Mutating a nanobody against a bacterial AAA+ ATPase domain-containing protein

The binder, a nanobody, covers a patch of helices and loops on this bacterial AAA+ ATPase domain-containing protein, where histidines and nonpolar side chains lie among acidic and basic ones. Every structure and binding effect described here comes from computation, not from experiment.

Target sequence: MTKILKKYTIIPPELYVKRSADNQLQNIIDEMERPGYVLVARQMGKTNLLFNAKRELENDNRLFVYVDLSNTFEKERECYQNIVDLIIEPNENILRESIPEIISLRQLKLSPHQEYLKSLRIILNELQGDLIIILDEIDALRNCNYSDHIFAQIRSTYFARTNFPVLKKITYVLSGVIEPSDLIKDRNKSPFNIGEKIYLDDLLMRSI

Starting nanobody: EVQLVESGGGLVQAGGSLRLSCVASGITVEDEFLAWYRQPPGNERDWVATIFSGSTSYADSVKGRFTVSRDNAKNTLYLQMNSLEPEDTATYYCWDEFTQIWGQGTLVTVSS

The predicted pose of the binder on its target:
Amino acid sequence: MTKILKKYTIIPPELYVKRSADNQLQNIIDEMERPGYVLVARQMGKTNLLFNAKRELENDNRLFVYVDLSNTFEKERECYQNIVDLIIEPNENILRESIPEIISLRQLKLSPHQEYLKSLRIILNELQGDLIIILDEIDALRNCNYSDHIFAQIRSTYFARTNFPVLKKITYVLSGVIEPSDLIKDRNKSPFNIGEKIYLDDLLMRSI
Amino acid sequence: EVQLVESGGGLVQAGGSLRLSCVASGITVEDEFLAWYRQPPGNERDWVATIFSGSTSYADSVKGRFTVSRDNAKNTLYLQMNSLEPEDTATYYCWDEFTQIWGQGTLVTVSS
Repeated sequence: MTKILKKYTIIPPELYVKRSADNQLQNIIDEMERPGYVLVARQMGKTNLLFNAKRELENDNRLFVYVDLSNTFEKERECYQNIVDLIIEPNENILRESIPEIISLRQLKLSPHQEYLKSLRIILNELQGDLIIILDEIDALRNCNYSDHIFAQIRSTYFARTNFPVLKKITYVLSGVIEPSDLIKDRNKSPFNIGEKIYLDDLLMRSI
Repeated sequence: EVQLVESGGGLVQAGGSLRLSCVASGITVEDEFLAWYRQPPGNERDWVATIFSGSTSYADSVKGRFTVSRDNAKNTLYLQMNSLEPEDTATYYCWDEFTQIWGQGTLVTVSS
């Protein structure tokens, strides 16, 4: 079940004012080449940005899946399986052939990473169009002993495109509350050293 | 060219220990997402252990008996295998998740 962030008012489409972050996020999603990182303090309208992107950009050839990572799992494999389940369960009518293959895949003795990557390939081979996975509340992963592996897996999705071109049909949008100084402290090993950082200006609303 | 070369396999009695090595070239093991797999005779390759950065994970069947580690100065990945059982008999492979490259494998035989 996707958690809905209800703490803040979602600005209606007719009152929403695009910022440079909206255009930057749209370009990242249109290009499908690298992940986008929405790394901002709270109260900068992060939820409005992500919600507006989904409502503006989702169509029959582009599926958005929202994953709230604030509820962490004890094991890395459970985290990956949750992401896969959130892709499948709301879309089982268009991903019916993938279900038995993924169940069979989960019976093998693969690493959590390989199980996840192969699950994505199964889904993307069946899916018409592109898949955008929004991973929200990514800072919660810092409390998990497997957080580095999650970010390494995200990176490897882009590297694996060389061998598995179907992975060009998926990209990530990562969202969280991280101060810029925290990003600098994770120097050569930073999980955020790939993709494009998206910084938000203040949230605005049209006057009527 | 990326190469992974395993060594250290051999015959060992049940309850014994072995340390496997995987020497890498063309990559830096410190920066890589590395794993050990094993292939029992006549079976599929099964995941054993993974290391990335400072984090490790293990298959349930080897947890507490096997330890993955690395020596960045020697550009080498290790698998320390303790309390070996006959069911651990397999060809052991190192694997790099980022480059998708396998080593050639090293055979471990655990006798009763």

Numbering runs sequentially along each chain, without an antibody scheme. Initially, the binder's framework residues Tyr37, Asp46 and Trp47 meet the target from Lys109 to Pro112. Its CDR1 loop reaches target His113, Ala152 and Lys189, CDR2 lies around Asp148 and His149, and CDR3 extends to Ser156 and Phe164. Each variant is compared with the parent sequence, meaning the best design up to that point.

What follows from phenylalanine in place of Glu97 and alanine in place of Phe98, both in the binder's CDR3?

Result: The pair is predicted to be severely damaging. In the parent, Glu97 only grazes target Ser111, His113 and Gln114, while Phe98 rests against Ala152, Ser156 and Phe159. The variant cannot be placed reliably on the target, so its contacts are unknown and neither mutation can be singled out.

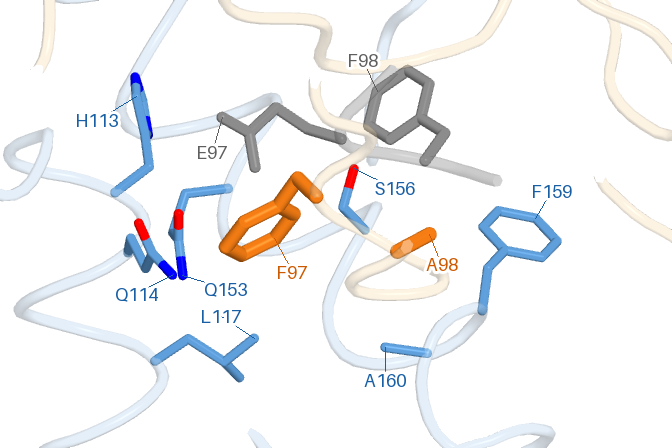
Phenylalanine for Glu97 and alanine for Phe98 near target His113, Gln114, Ser156 and Phe159, with old side chains gray, new ones orange and target residues blue. These views use one predicted model apiece and draw its polar contacts as dashes; the text follows the consensus of the predictions, so the two can differ.

How does alanine in place of Ser53, in CDR2, compare?

Result: It is predicted to be tolerated, with essentially no change. Serine lightly brushes target Asp148, whereas alanine touches Asp186. The hydroxyl seems to contribute little in this parent, which is retained.

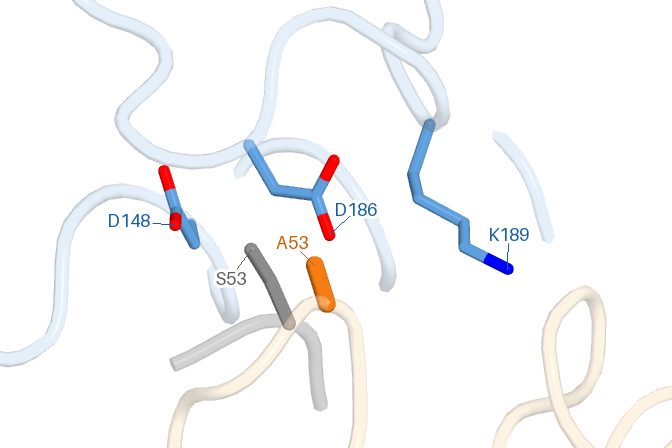
Alanine for Ser53, with target Asp148, Asp186 and Lys189.

What does methionine in place of Phe33 do in CDR1?

Result: The modelled interface improves. Phenylalanine contacts target His113 and Ala152; methionine keeps His113 and trades Ala152 for His149, while binder Phe98 loses touch with target Phe159. A flexible, unbranched chain may fit between the histidines better than a rigid ring. Met33 is carried forward.

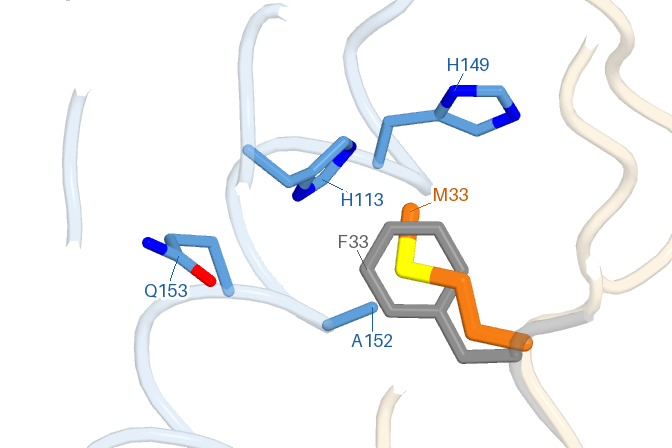
Methionine for Phe33, with target His113, His149 and Ala152.

What about arginine in place of Gly54, in CDR2?

Result: This mutation is predicted to weaken binding. Glycine skims target Asp148, and arginine makes only glancing contact with Asp148 and Lys185, forming no salt bridge. Binder Glu97 gains contact with target His113, but the loop may miss glycine's backbone freedom.

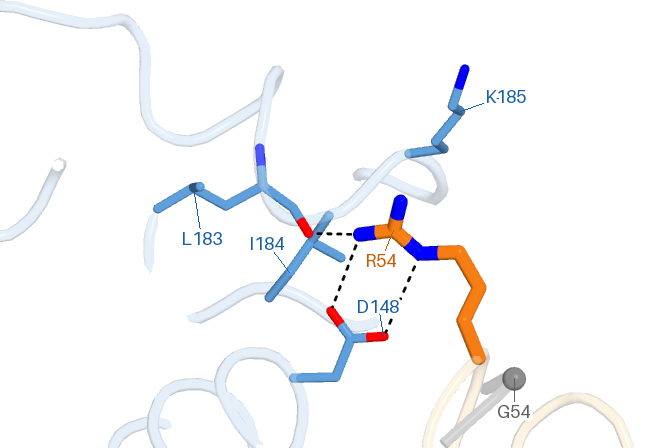
Arginine for Gly54, with target Asp148 and Lys185.

How does the design respond to alanine in place of Phe52, also in CDR2?

Result: The modelled interaction gets weaker. The ring's contact with target Ala152 gives way to a backbone hydrogen bond with His149. Binder Glu97 gains contact with target His113 but loses a hydrogen bond to Gln114. A methyl group probably leaves too much of the ring's space empty.

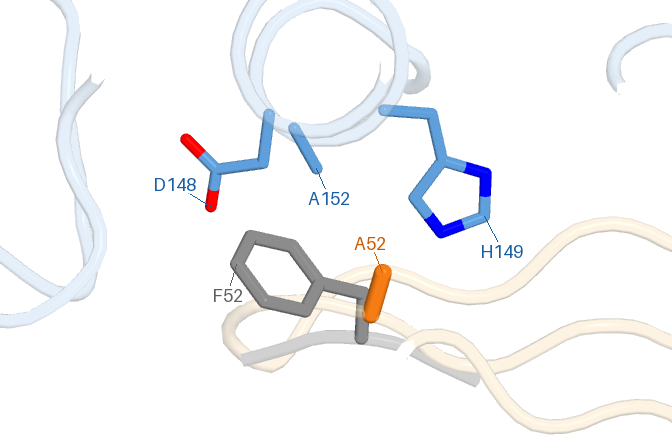
Alanine for Phe52, with target Asp148, His149 and Ala152.

What happens with asparagine in place of Ser57 in CDR2 and lysine in place of Gln100 in CDR3?

Result: The variant is inferior by the score. Asn57 hydrogen-bonds to target Glu76, which serine only approached, but Lys100 gives up glutamine's contact with Phe164 and merely brushes Leu117. The binder shifts, and its Trp95 and Glu97 both lose hold of target Gln114. These losses may outweigh the new bond.

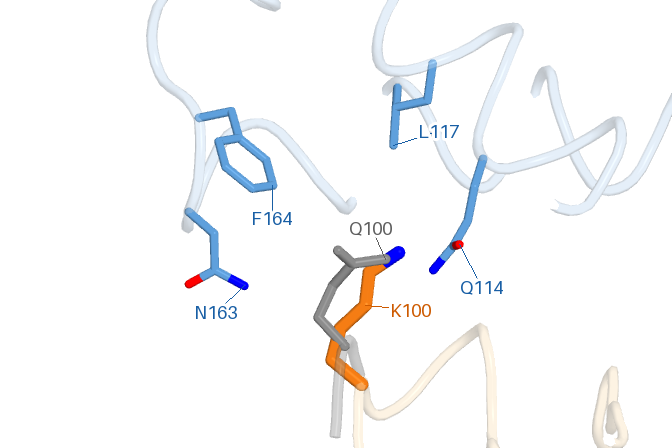
Lysine for Gln100, with target Gln114, Leu117 and Phe164.

Within CDR2, what is the effect of tyrosine in place of Ser55 and aspartate in place of Ser57?

Result: Together they are predicted to strengthen binding. Tyr55 stays against target His149, though without serine's backbone hydrogen bond, and binder Ser53 now touches and hydrogen-bonds to target Asp148. Asp57, replacing a marginal contact, lies near the similarly charged target Glu76, and binder Lys63 nears target Lys75. The ring and the new bond may outweigh these repulsions, but neither mutation is tested alone. Both enter the parent sequence.

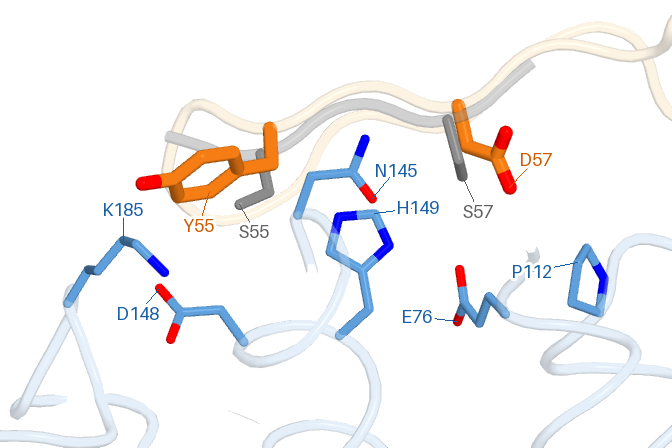
Tyrosine for Ser55 and aspartate for Ser57, with target Glu76, Asn145, Asp148 and His149.

What comes of isoleucine in place of Met33 in CDR1 and valine in place of Thr99 in CDR3?

Result: The modelled interface deteriorates. Isoleucine keeps target His113 but loses His149, while position 99 remains at the fringe, by target Asn163. The shorter, branched chain at 33 is a plausible cause, although valine could contribute.

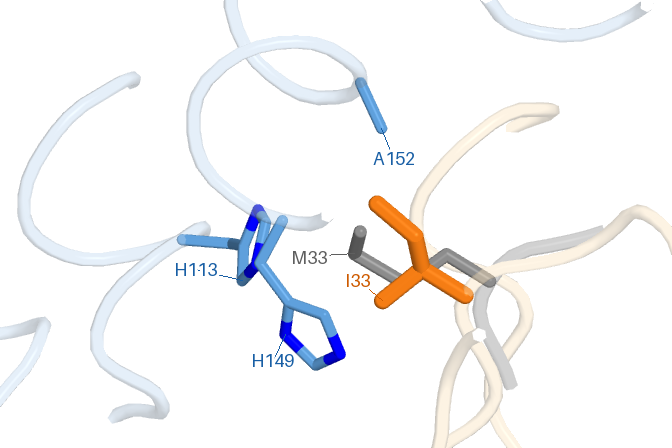
Isoleucine for Met33, with target His113, His149 and Ala152.

How do tyrosine in place of Phe52 in CDR2 and lysine in place of Thr99 in CDR3 fare?

Result: The combination is predicted to be advantageous. Tyrosine keeps the contacts that phenylalanine makes in this parent, with target Asp148, His149, Ala152 and Lys189, and adds a backbone hydrogen bond to His149. Lysine, like threonine, hardly reaches target Asn163. Binder Phe98 gains contact with target His113, and binder Lys63 no longer lies close to target Lys75. A ring with a polar tip plausibly suits this partly charged spot, though the credit cannot be divided. Both mutations are kept.

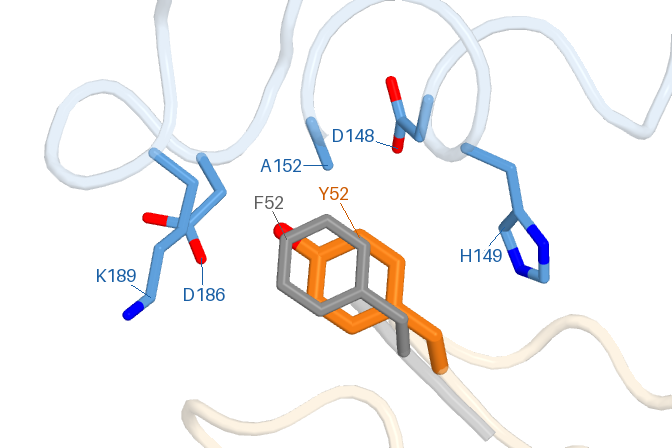
Tyrosine for Phe52, with target Asp148, His149, Ala152 and Lys189.

What about tyrosine in place of Asp31 in CDR1, with aspartate in place of Tyr52 in CDR2?

Result: The modelled interaction gets much weaker. Tyr31 moves to target Asn188, giving up aspartate's contact and backbone hydrogen bond with Lys189. Asp52 forms a salt bridge with Lys189 and a hydrogen bond with His149, but loses the ring's contacts with Asp148 and Ala152 and sits near the negative Asp186. Binder Ser53 also loses its bond to target Asp148. The new polar contacts apparently cannot cover these losses.

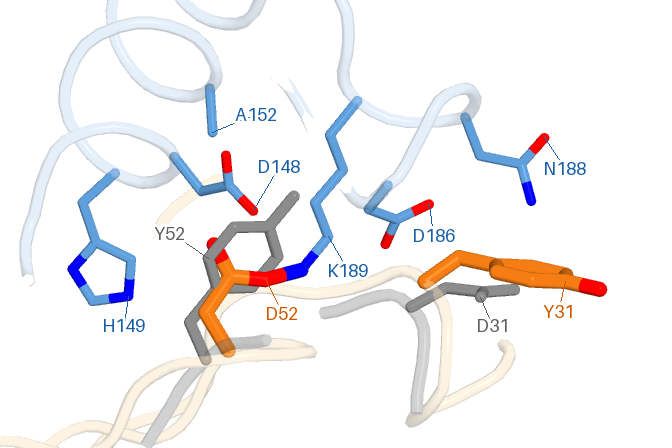
Aspartate for Tyr52 and tyrosine for Asp31, with target His149, Asp186, Asn188 and Lys189.

What does phenylalanine in place of Asp57 do in CDR2?

Result: It is predicted to weaken binding greatly. The charge clash with target Glu76 disappears and the ring meets His149, but binder Tyr52 and Ser53 lose their hydrogen bonds to target His149 and Asp148, and binder Tyr55 leaves target Asn145. Despite new contacts elsewhere, the bulky ring seems to unsettle its own loop.

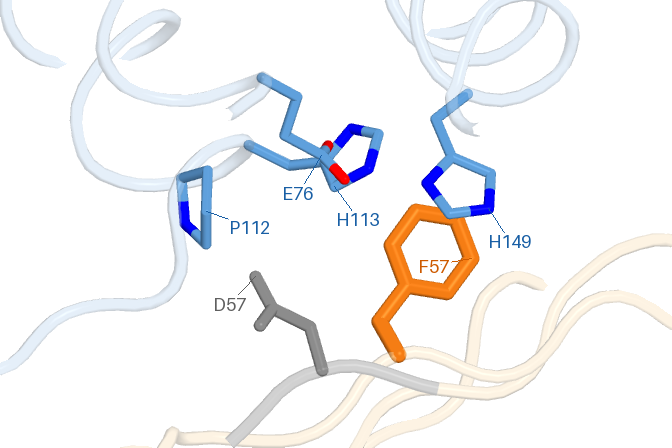
Phenylalanine for Asp57, with target Glu76 and His149.

What if the binder has phenylalanine in place of both Met33 in CDR1 and Tyr52 in CDR2?

Result: This variant is far inferior by the score. Phe33 keeps target His113 and His149 and adds Ala152, but Phe52 lacks tyrosine's Lys189 contact and backbone bond to His149. Binder Asp31 loses its backbone bond to target Lys189, and binder Phe98 trades target His113 for Arg155. The outcome agrees with the earlier gains at these positions, though the contacts do not fully explain its size.

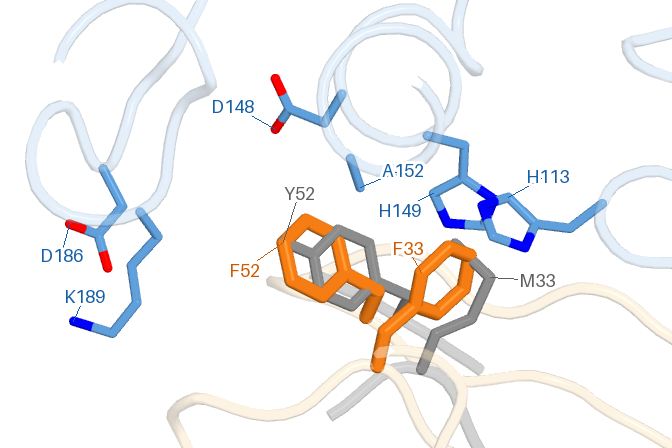
Phenylalanine for both Tyr52 and Met33, with target His113, His149, Ala152 and Lys189.

How do arginine in place of Tyr52 in CDR2 and glutamate in place of Phe98 in CDR3 compare with the parent?

Result: The pair is predicted to be damaging. Arg52 forms a salt bridge with target Asp186, and Glu98 another with Lys189. However, both positions lose target Ala152, position 52 loses Asp148, position 98 loses His113, and binder Ser53 no longer bonds to Asp148. Salt bridges, which compete with water, may be poor substitutes for two fitted rings.

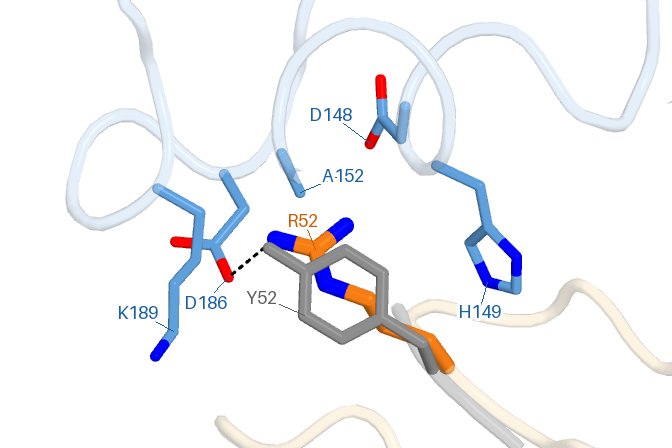
Arginine for Tyr52, with target Asp148, His149, Asp186 and Lys189.

What follows from isoleucine in place of Glu32 in CDR1 and valine in place of Thr50 in CDR2?

Result: Here the modelled interface deteriorates. Position 32 grazes target Lys189 before and after, and position 50 keeps a faint contact with His149 while losing one with Ser111. One like-charge pairing goes, binder Asp57 with target Glu76, and another returns, binder Lys63 with target Lys75. These small changes offer no clear explanation.

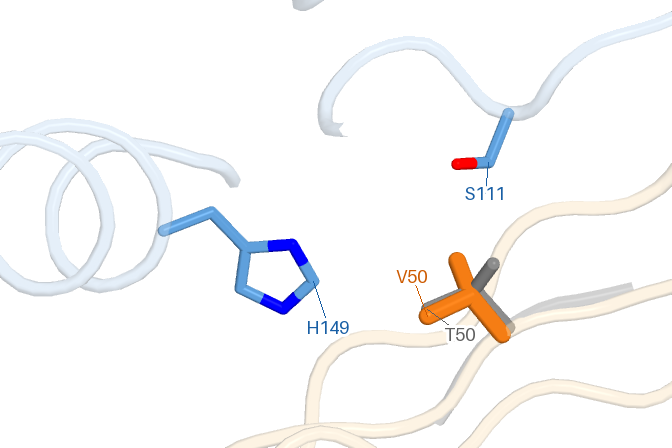
Valine for Thr50, with target Ser111 and His149.

What happens with aspartate in place of Tyr52 in CDR2 and tyrosine in place of Phe98 in CDR3?

Result: The modelled interaction gets weaker. Asp52 again bonds to target His149 and pairs with Lys189, while losing Asp148 and Ala152. Tyr98 keeps target Ala152 and Ser156 but exchanges His113 for Lys189. As in the other variants with a charge at 52, binder Ser53 loses its bond to target Asp148, suggesting that the ring helps position the loop.

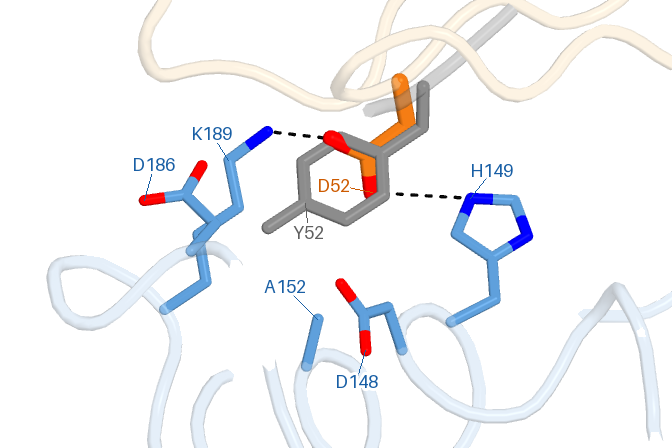
Aspartate for Tyr52, with target Asp148, His149, Ala152 and Lys189.

Within CDR3, what comes of proline in place of Glu97 and glutamine in place of Lys99?

Result: These mutations are predicted to be highly damaging. In this parent, Glu97 hydrogen-bonds to target Ser111 and lies against His113, while Lys99 is peripheral. No trustworthy binding arrangement emerges for the variant. Proline cannot make that side-chain bond and may distort the loop, but its role is not isolated.

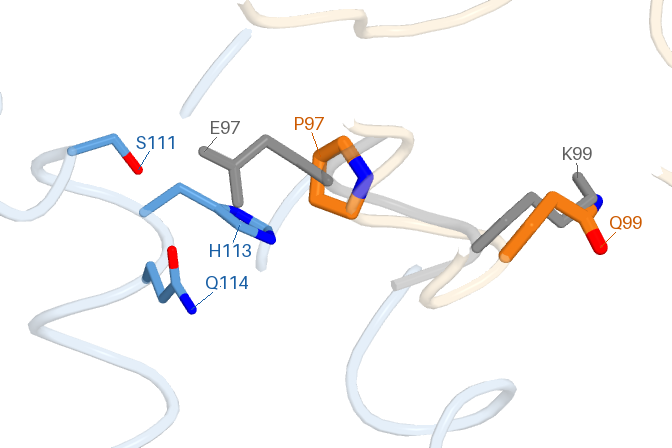
Proline for Glu97 and glutamine for Lys99, with target Ser111, His113 and Gln114.

And what of glycine in place of Glu97, alone in CDR3?

Result: The modelled interface deteriorates sharply. Glutamate's contacts with target Ser111 and His113 vanish, glycine makes no lasting contact, and binder Phe98 also loses His113. Glu97 therefore appears to anchor CDR3, consistent with both other variants that replace it.

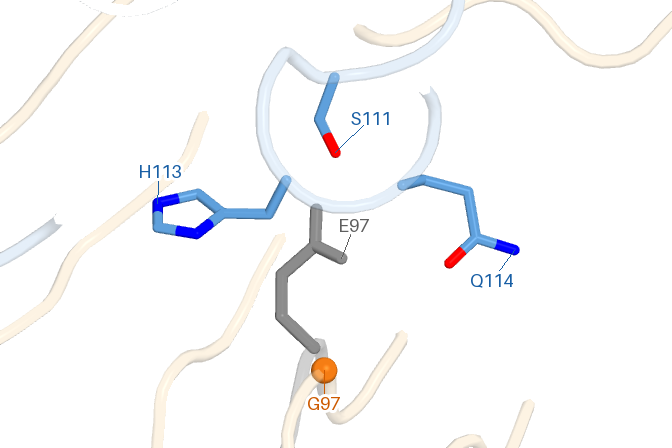
Glycine for Glu97, with target Ser111, His113 and Gln114.

The best design overall carries Met33, Tyr52, Tyr55, Asp57 and Lys99. It is far superior to the start by the score, and its interface is predicted with confidence.

Final nanobody: EVQLVESGGGLVQAGGSLRLSCVASGITVEDEMLAWYRQPPGNERDWVATIYSGYTDYADSVKGRFTVSRDNAKNTLYLQMNSLEPEDTATYYCWDEFKQIWGQGTLVTVSS

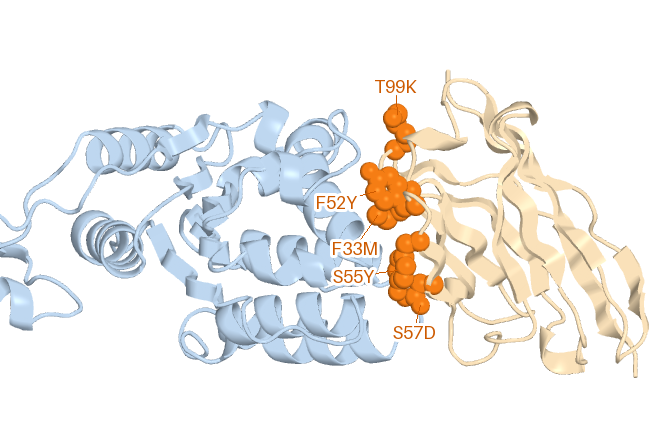
The whole final complex, with the target pale blue, the binder pale orange and side chains that differ from the start as orange spheres.

The predictions favor a binder that fits closely around target His113, His149 and Ala152: flexible methionine at 33, an aromatic ring at 52, preferably tyrosine, and glutamate at 97 to bond with target Ser111. With less isolated evidence, they favor Phe98 against target Ala152 and Ser156, Tyr55 along Asn145, Tyr146 and His149, Asp31 at Lys189, and Gln100 at Gln114 and Phe164. The binder's Tyr37, Asp46 and Trp47 hold the target from Lys109 to Pro112 in both the starting and final models, but are never varied.

They disfavor removing Glu97, arginine at 54, phenylalanine at 57, and trading the ring at 52 for a small or charged side chain. On this surface, a new salt bridge or a relieved charge clash does not appear to repay the loss of close contacts and hydrogen bonds around CDR2.